Tuning a minibinder against a DUF336 protein

The target is a DUF336-domain-containing protein from Trichosporonaceae, possibly one domain of a longer chain.

Target sequence: MAAASAEIASLVAKQEAQLRFVKFDADVAWRVGTSVRDTFLAARETGVHPSNAGIVVHIETFTGHTLFSCAVGSAPAVGPDNWLWVRGKLNVVKRFNVSSLRKGREIAAKGQTPEEKGLHFPEYACHGGAFPIWIAGCDAAPVGAIVVSGLPQLDDHQLIVDSLAQAQDLFTSA

The site spans the target's first helix, the helix running from about L154 to Q168, and a loop around V48. It mixes hydrophobic residues such as I8 and L11 with glutamines and the acidic D155 and D162. The binder has 68 residues and faces this site with its first two helices.

Starting design: MSREAYQELVAEFDEIRRRYRALGREDDEEGEVALFFVRHRINSAKFDPADPEDIRERLEALKRLLGV

Predicted starting complex, target first:
Amino acid sequence: MAAASAEIASLVAKQEAQLRFVKFDADVAWRVGTSVRDTFLAARETGVHPSNAGIVVHIETFTGHTLFSCAVGSAPAVGPDNWLWVRGKLNVVKRFNVSSLRKGREIAAKGQTPEEKGLHFPEYACHGGAFPIWIAGCDAAPVGAIVVSGLPQLDDHQLIVDSLAQAQDLFTSA
Amino acid sequence: MSREAYQELVAEFDEIRRRYRALGREDDEEGEVALFFVRHRINSAKFDPADPEDIRERLEALKRLLGV
């Protein structure tokens, strides 16, 4: 558990360093948000996720500007509780400037829990599914987060990064 | 790696993941973690280049690990 958590945290840190946007505006947010939604739908159709699975997708700047928000599926797969998870995961990224998966895995790698660190749900959710929006060359802080809720935490995180990997032109390339 | 090679590797990965999840082993964290690492190696190849054949070797090792 602790060793696997350390390895996951290290991998995710590399993802965050690599997936830095050339720019981020409403058009990019629309493209990213729809890509996440469509990637989920394709995965559900092929049986990677249960046929009754659902997600919510939310993209917000840390100044509070919602750039994309949608729900896929119906009760009980998605509902109002998903938005508590969205807010909690977003708050982790806002406070710690790392993905919510990375923060949770770093804590677990030390044999601790978020609660022991004073990070209580629903204010904080140190679980995969929120990814920082970094702008290349702007290293002081991410400008917002891309958030998914509705799947197991590794899947929520994976969905975001898989979707971003499909849009290579949005990122600085070597 | 070319766009075509990337898409082929993703398709191969997706089939492995689909077959593994069809086995109903959702509570076996080791398999899901292995899938997570290999998918991210594919994603990272455009920033940390790899020979597509090296990634295919990892996909074959993944299949053996997962029993698919």
């Amino acid at each position: 558990m602790a060793a696997a958590s350390a390895e996951i945290a290290s991998l995710v840190a590399k993802q965050e360093a690599q997936l830095r946007f050339v720019k981020f505006d409403a058009d990019v947010a629309w493209r990213v948000g729809t890509s996440v939604r469509d990637t989920f739908l394709a995965a559900r159709e092929t049986g990677v996720h249960p046929s009754n699975a659902g997600i919510v997708v939310h993209i917000e700047t840390f100044t509070g500007h919602t750039l994309f928000s949608c729900a896929v599926g119906s009760a009980p797969a998605v509902g109002p509780d998903n938005w508590l998870w969205v807010r909690g995961k977003l708050n982790v990224v806002k406070r710690f400037n790392v993905s919510s998966l990375r923060k949770g895995r770093e804590i677990a790698a030390k044999g601790q829990t978020p609660e022991e660190k004073g990070l209580h749900f629903p204010e904080y959710a140190c679980h995969g599914g929120a990814f920082p929006i970094w702008i290349a060359g702007c290293d002081a802080a991410p400008v917002g987060a891309i958030v998914v809720s509705g799947l197991p935490q590794l899947d929520d995180h994976q969905l975001i990064v898989d979707s971003l990997a499909q849009a290579q032109d949005l990122f600085t390339s070597a | 790696m070319s766009r075509e090679a990337y898409q082929e590797l993703v398709a191969e990965f997706d089939e492995i993941r689909r077959r593994y999840r069809a086995l109903g082993r959702e509570d076996d964290e080791e398999g899901e973690v292995a899938l997570f690492f290999v998918r991210h190696r594919i994603n990272s190849a455009k920033f940390d280049p790899a020979d597509p054949e090296d990634i295919r070797e990892r996909l074959e090792a993944l299949k053996r690990l997962l029993g698919v």

Every structure and effect on binding here is computed, not measured. Each variant makes one substitution in the baseline, the best design so far.

First is H to Y at position 40. The binder's histidine lies against target L11 and V161 and hydrogen bonds to Q15 and Q158. Would this impair recognition? Prediction: yes, it would. The tyrosine variant has no reliable modelled pose. Its larger ring probably cannot occupy the same space and keep those hydrogen bonds.

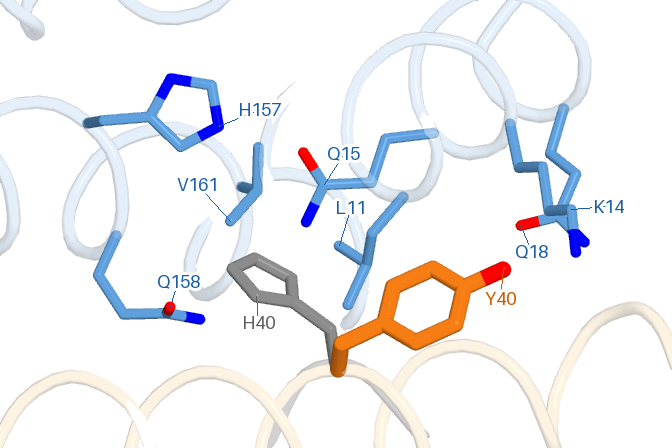
H to Y at position 40 near target L11, Q15, Q158 and V161, with the old side chain gray, the new one orange and target residues blue. Only one of the repeated predictions is pictured each time, with dashes for its possible hydrogen bonds; the text counts only contacts that most of the models share.

Position 32 holds a glutamate close to the like charge of target D155. Does E to H make a weaker or stronger partner? Prediction: weaker, it appears. Histidine only grazes target L154, and binder R21 stops packing against target V48. Any relief from repulsion seems too small to compensate.

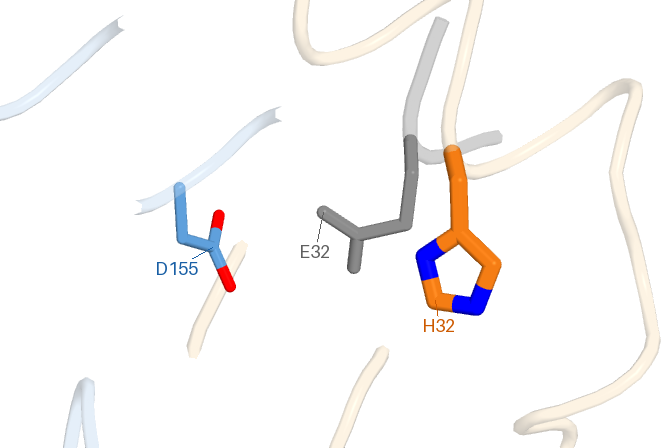
E to H at position 32, with target D155.

The alanine at position 11, in the first helix, has no steady target contact. Is A to D beneficial for engagement? Prediction: yes, and it becomes the baseline. Aspartate makes no steady contact either. Binder K46 gains a backbone hydrogen bond to target Q168 while R21 loses its packing on V48, but these shifts do not clearly explain the gain.

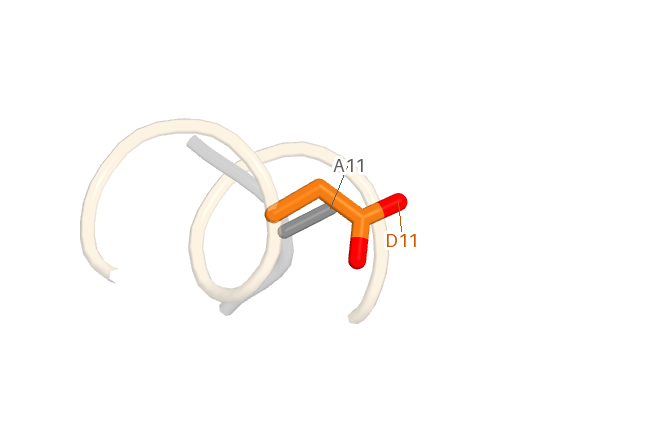
A to D at position 11, with no target residue close enough to draw.

In a binder loop, D48 hydrogen bonds to target Q18. Suppose D to T at position 48 is said to impair recognition. True? Prediction: not true; recognition improves, and threonine is carried forward. It only brushes Q18, so the hydrogen bond looks dispensable. The contacts leave the improvement unexplained.

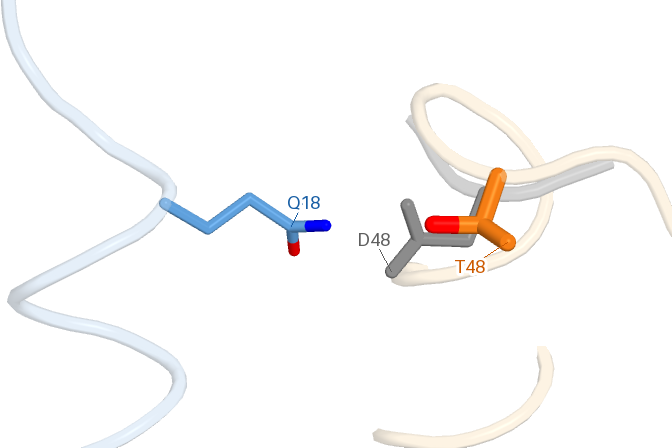
D to T at position 48, with target Q18.

Binder R17, in the first helix, rests on target V48. Is the variant with R to D at position 17 a weaker or stronger partner? Prediction: much weaker, with no dependable pose. Aspartate likely lacks the reach to cover V48, and it brings negative charge toward an acidic part of the target.

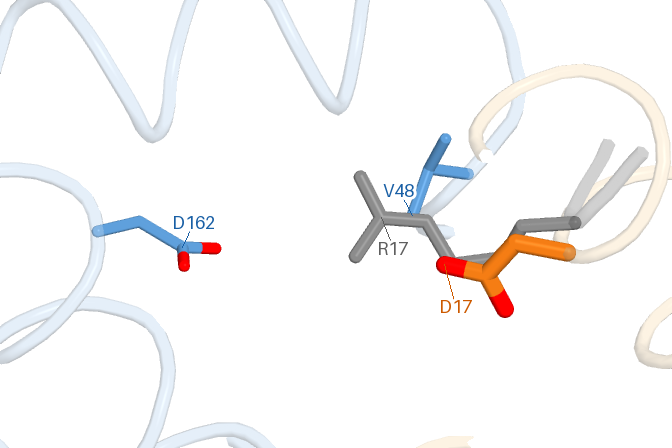
R to D at position 17, with target V48 and D162.

Can R to V at position 17, replacing that same arginine against V48, be regarded as beneficial? Prediction: no, it is highly detrimental. Again no convincing pose emerges. Valine is neutral, so repulsion alone cannot account for both results; length, positive charge or both probably matter.

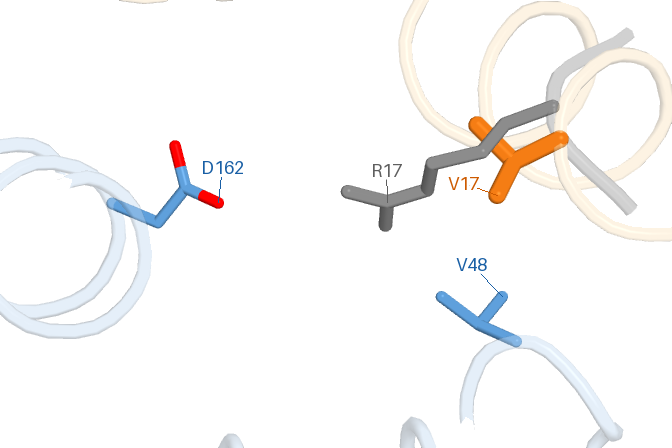
R to V at position 17, with target V48 and D162.

In the second helix, binder F37 packs against target E7, I8 and L11. Would F to W at position 37 impair recognition? Prediction: yes, severely. Tryptophan keeps E7 and L11 but loses I8, suggesting that the bulkier ring cannot settle into this hydrophobic patch.

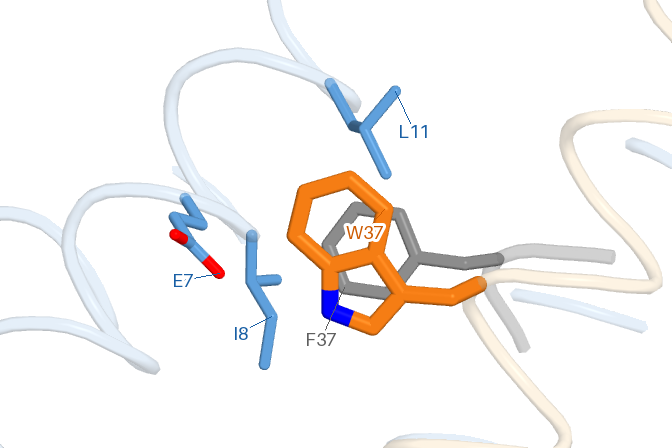
F to W at position 37, with target E7, I8 and L11.

Near the end of that helix, binder K46 has a backbone hydrogen bond to target Q168. Does K to L at position 46 weaken or strengthen the partnership? Prediction: it strengthens it, and leucine joins the baseline. The hydrogen bond survives, and leucine packs against A165 and Q168. Binder Y6 also reaches target Q166, though F47 leaves target F171. A compact hydrophobic side chain probably covers this surface better than flexible lysine.

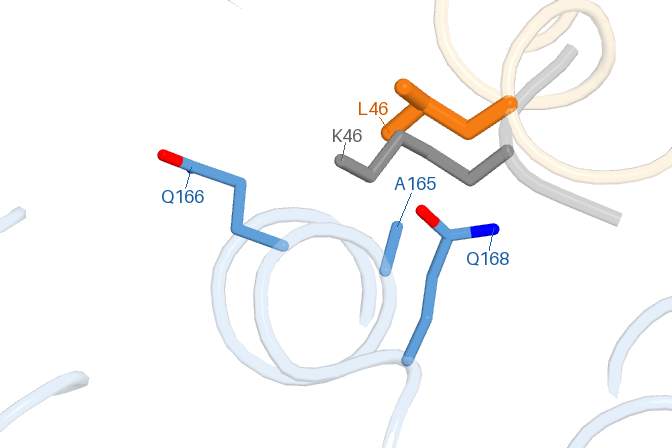
K to L at position 46, with target A165, Q166 and Q168.

Position 17 still holds arginine against target V48. Is R to K beneficial for engagement? Prediction: yes, and lysine is kept. It preserves the V48 contact and adds a salt bridge to target D155. Unlike aspartate and valine, it retains both length and positive charge, and its tip seems better placed than arginine's.

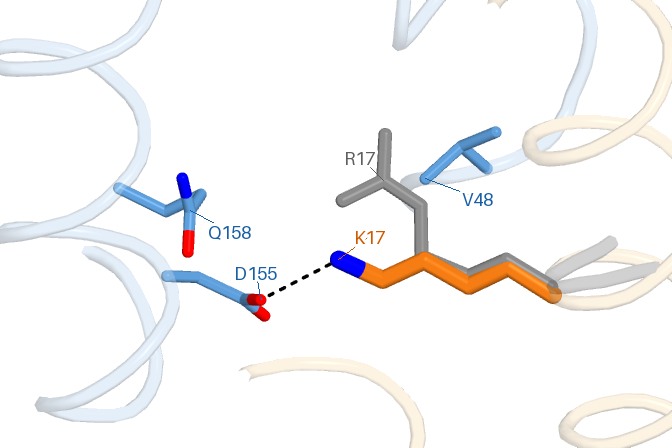
R to K at position 17, with target V48, D155 and Q158.

Binder Y6 lies against target Q166. Is it true that Y to R at position 6 would impair recognition? Prediction: true. Arginine only skims A165, and binder D14 loses touch with target V48. New packing of binder H40 on target Q15 and F47 on F171 does not make up for it. The flat ring may simply be the better cover for Q166.

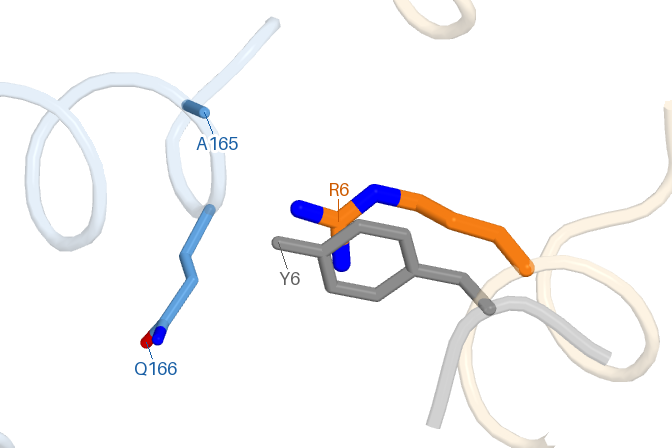
Y to R at position 6, with target A165 and Q166.

Binder E29 touches M1, at the target's N terminus. Does E to K at position 29 give a weaker or stronger partner? Prediction: apparently neither, so the baseline stands. Lysine finds no steady contact, and binder R18 loses its hydrogen bond to the backbone of target T46. Neither interaction seems to count for much.

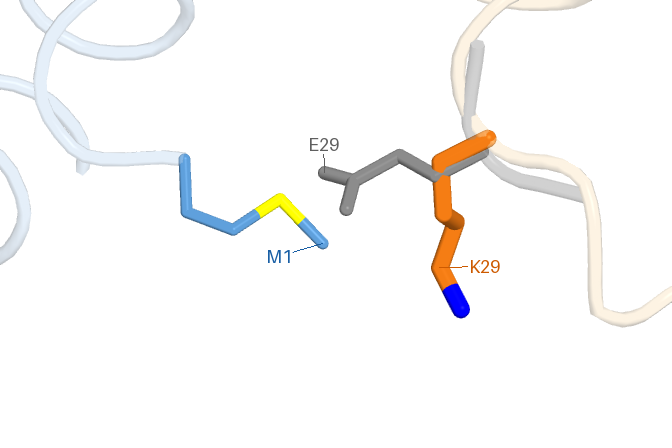
E to K at position 29, with target M1.

By now, binder T48 has no steady target contact. Does T to E at position 48 help engagement? Prediction: no, it is inconsequential, and threonine stays. Glutamate also stays clear of the target, while the R18 hydrogen bond and the E29 contact with M1 lapse. Since an acid is tolerated here, charge removal is an unlikely explanation for threonine's earlier gain.

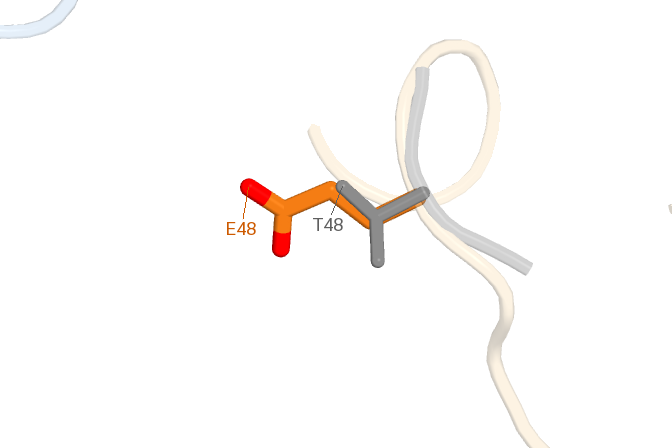
T to E at position 48, with no target residue close enough to draw.

Binder L46 sits against target A165 and Q168. Would L to F at position 46 impair recognition? Prediction: yes, recognition suffers. Phenylalanine touches the same residues, but neighbouring F47 loses target A165, and the R18 hydrogen bond goes. The ring may crowd its neighbour where leucine fits comfortably.

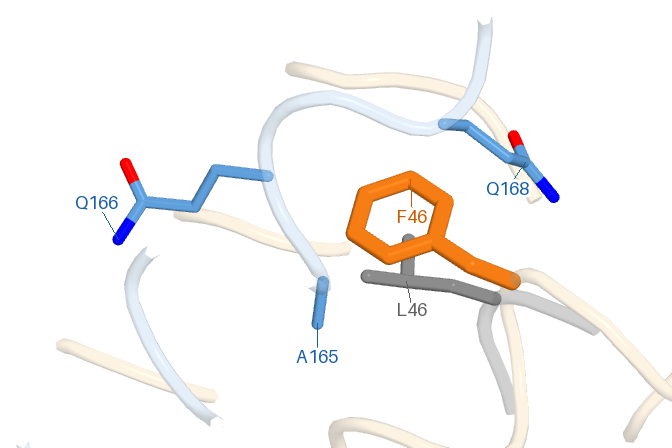
L to F at position 46, with target A165, Q166 and Q168.

Binder F13 makes no lasting contact with the target. Is the variant with F to Y at position 13 weaker or stronger? Prediction: about the same, and it is not adopted. The hydroxyl allows a hydrogen bond to target Q158, while the R18 and E29 interactions again drop out. A new hydrogen bond may gain little when it replaces bonds to water.

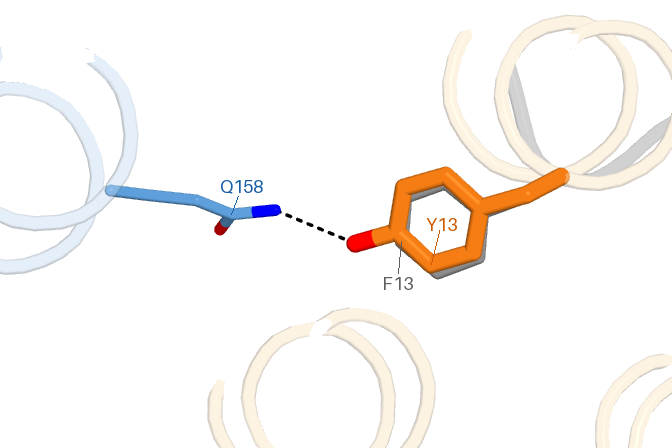
F to Y at position 13, with target Q158.

Near the binder's N terminus, R3 leans on target Q166. Can R to K at position 3 be called beneficial? Prediction: no, it makes little difference, so arginine remains. Lysine has no steady contact, suggesting that this position contributes little.

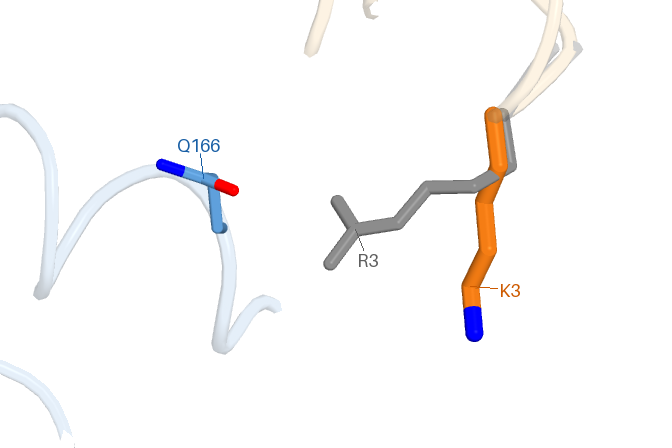
R to K at position 3, with target Q166.

Binder F37 still covers target E7, I8 and L11. Suppose F to Y at position 37 is said to impair recognition. True? Prediction: true, though less severely than tryptophan. Tyrosine likewise keeps E7 and L11 and loses I8. Even an added hydroxyl seems to unseat the ring.

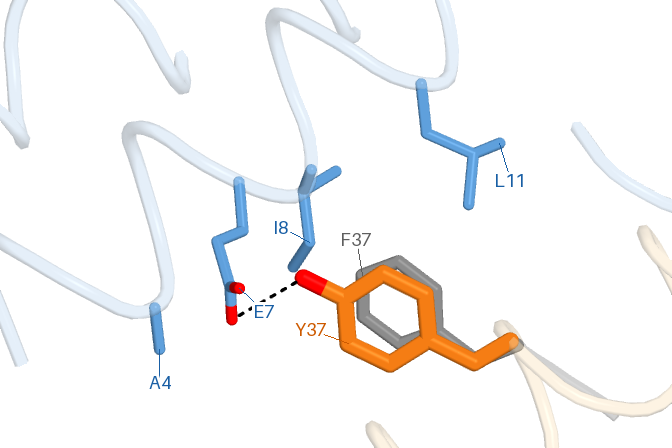
F to Y at position 37, with target A4, E7, I8 and L11.

Binder R18 packs against target T46 and G47 and hydrogen bonds to the T46 backbone. Does R to T at position 18 make a weaker or stronger partner? Prediction: neither, it seems, and the baseline is unchanged. Threonine only grazes T46, G47 and V48, further evidence that the hydrogen bond is optional.

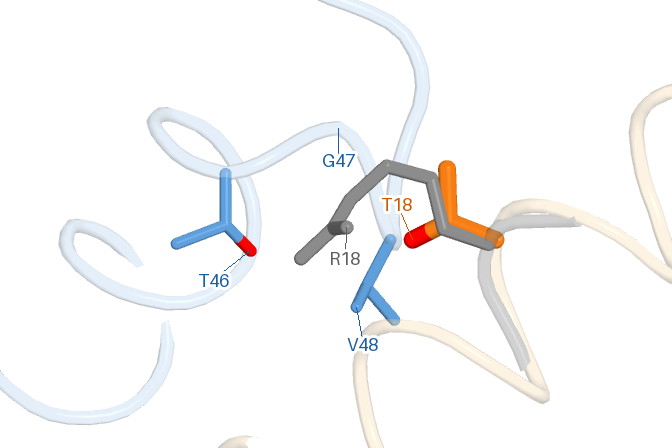
R to T at position 18, with target T46, G47 and V48.

The best design carries A to D at position 11, R to K at position 17, K to L at position 46 and D to T at position 48. It is predicted to be a far better partner than the starting design, with a confidently modelled interface.

Final design: MSREAYQELVDEFDEIKRRYRALGREDDEEGEVALFFVRHRINSALFTPADPEDIRERLEALKRLLGV

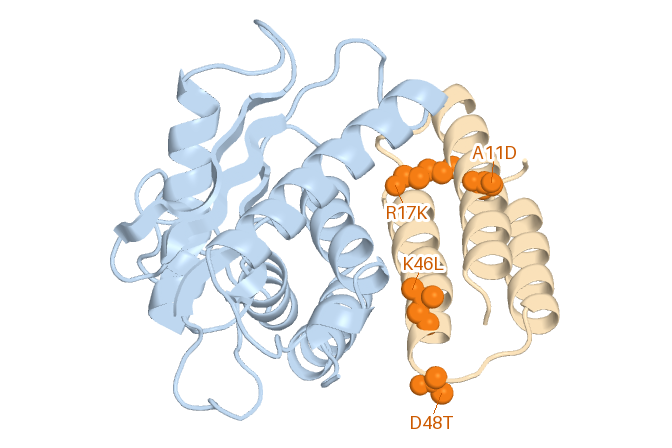
The final complex, with the target pale blue, the binder pale orange and side chains that differ from the start as orange spheres.

What does this target want? The predictions favor a second helix with phenylalanine at position 37 against target I8 and L11, histidine at 40 hydrogen bonding to Q15, and a medium-sized hydrophobe such as leucine at 46 against A165 and Q168. Binder F36 and F47 also pack broadly, and R39 and N43 engage target D162, though none of these was varied. In the first helix, they favor a long, positive side chain at 17, preferably lysine, reaching target V48 and D155 alongside binder R21, and tyrosine over arginine at 6.

They argue against larger rings at positions 37 and 40, phenylalanine at 46, short side chains at 17 and histidine at 32. Aspartate at 11 and threonine or glutamate at 48 are favored for reasons the contacts do not reveal, while positions 3, 13, 18 and 29 appear tolerant of the substitutions tried.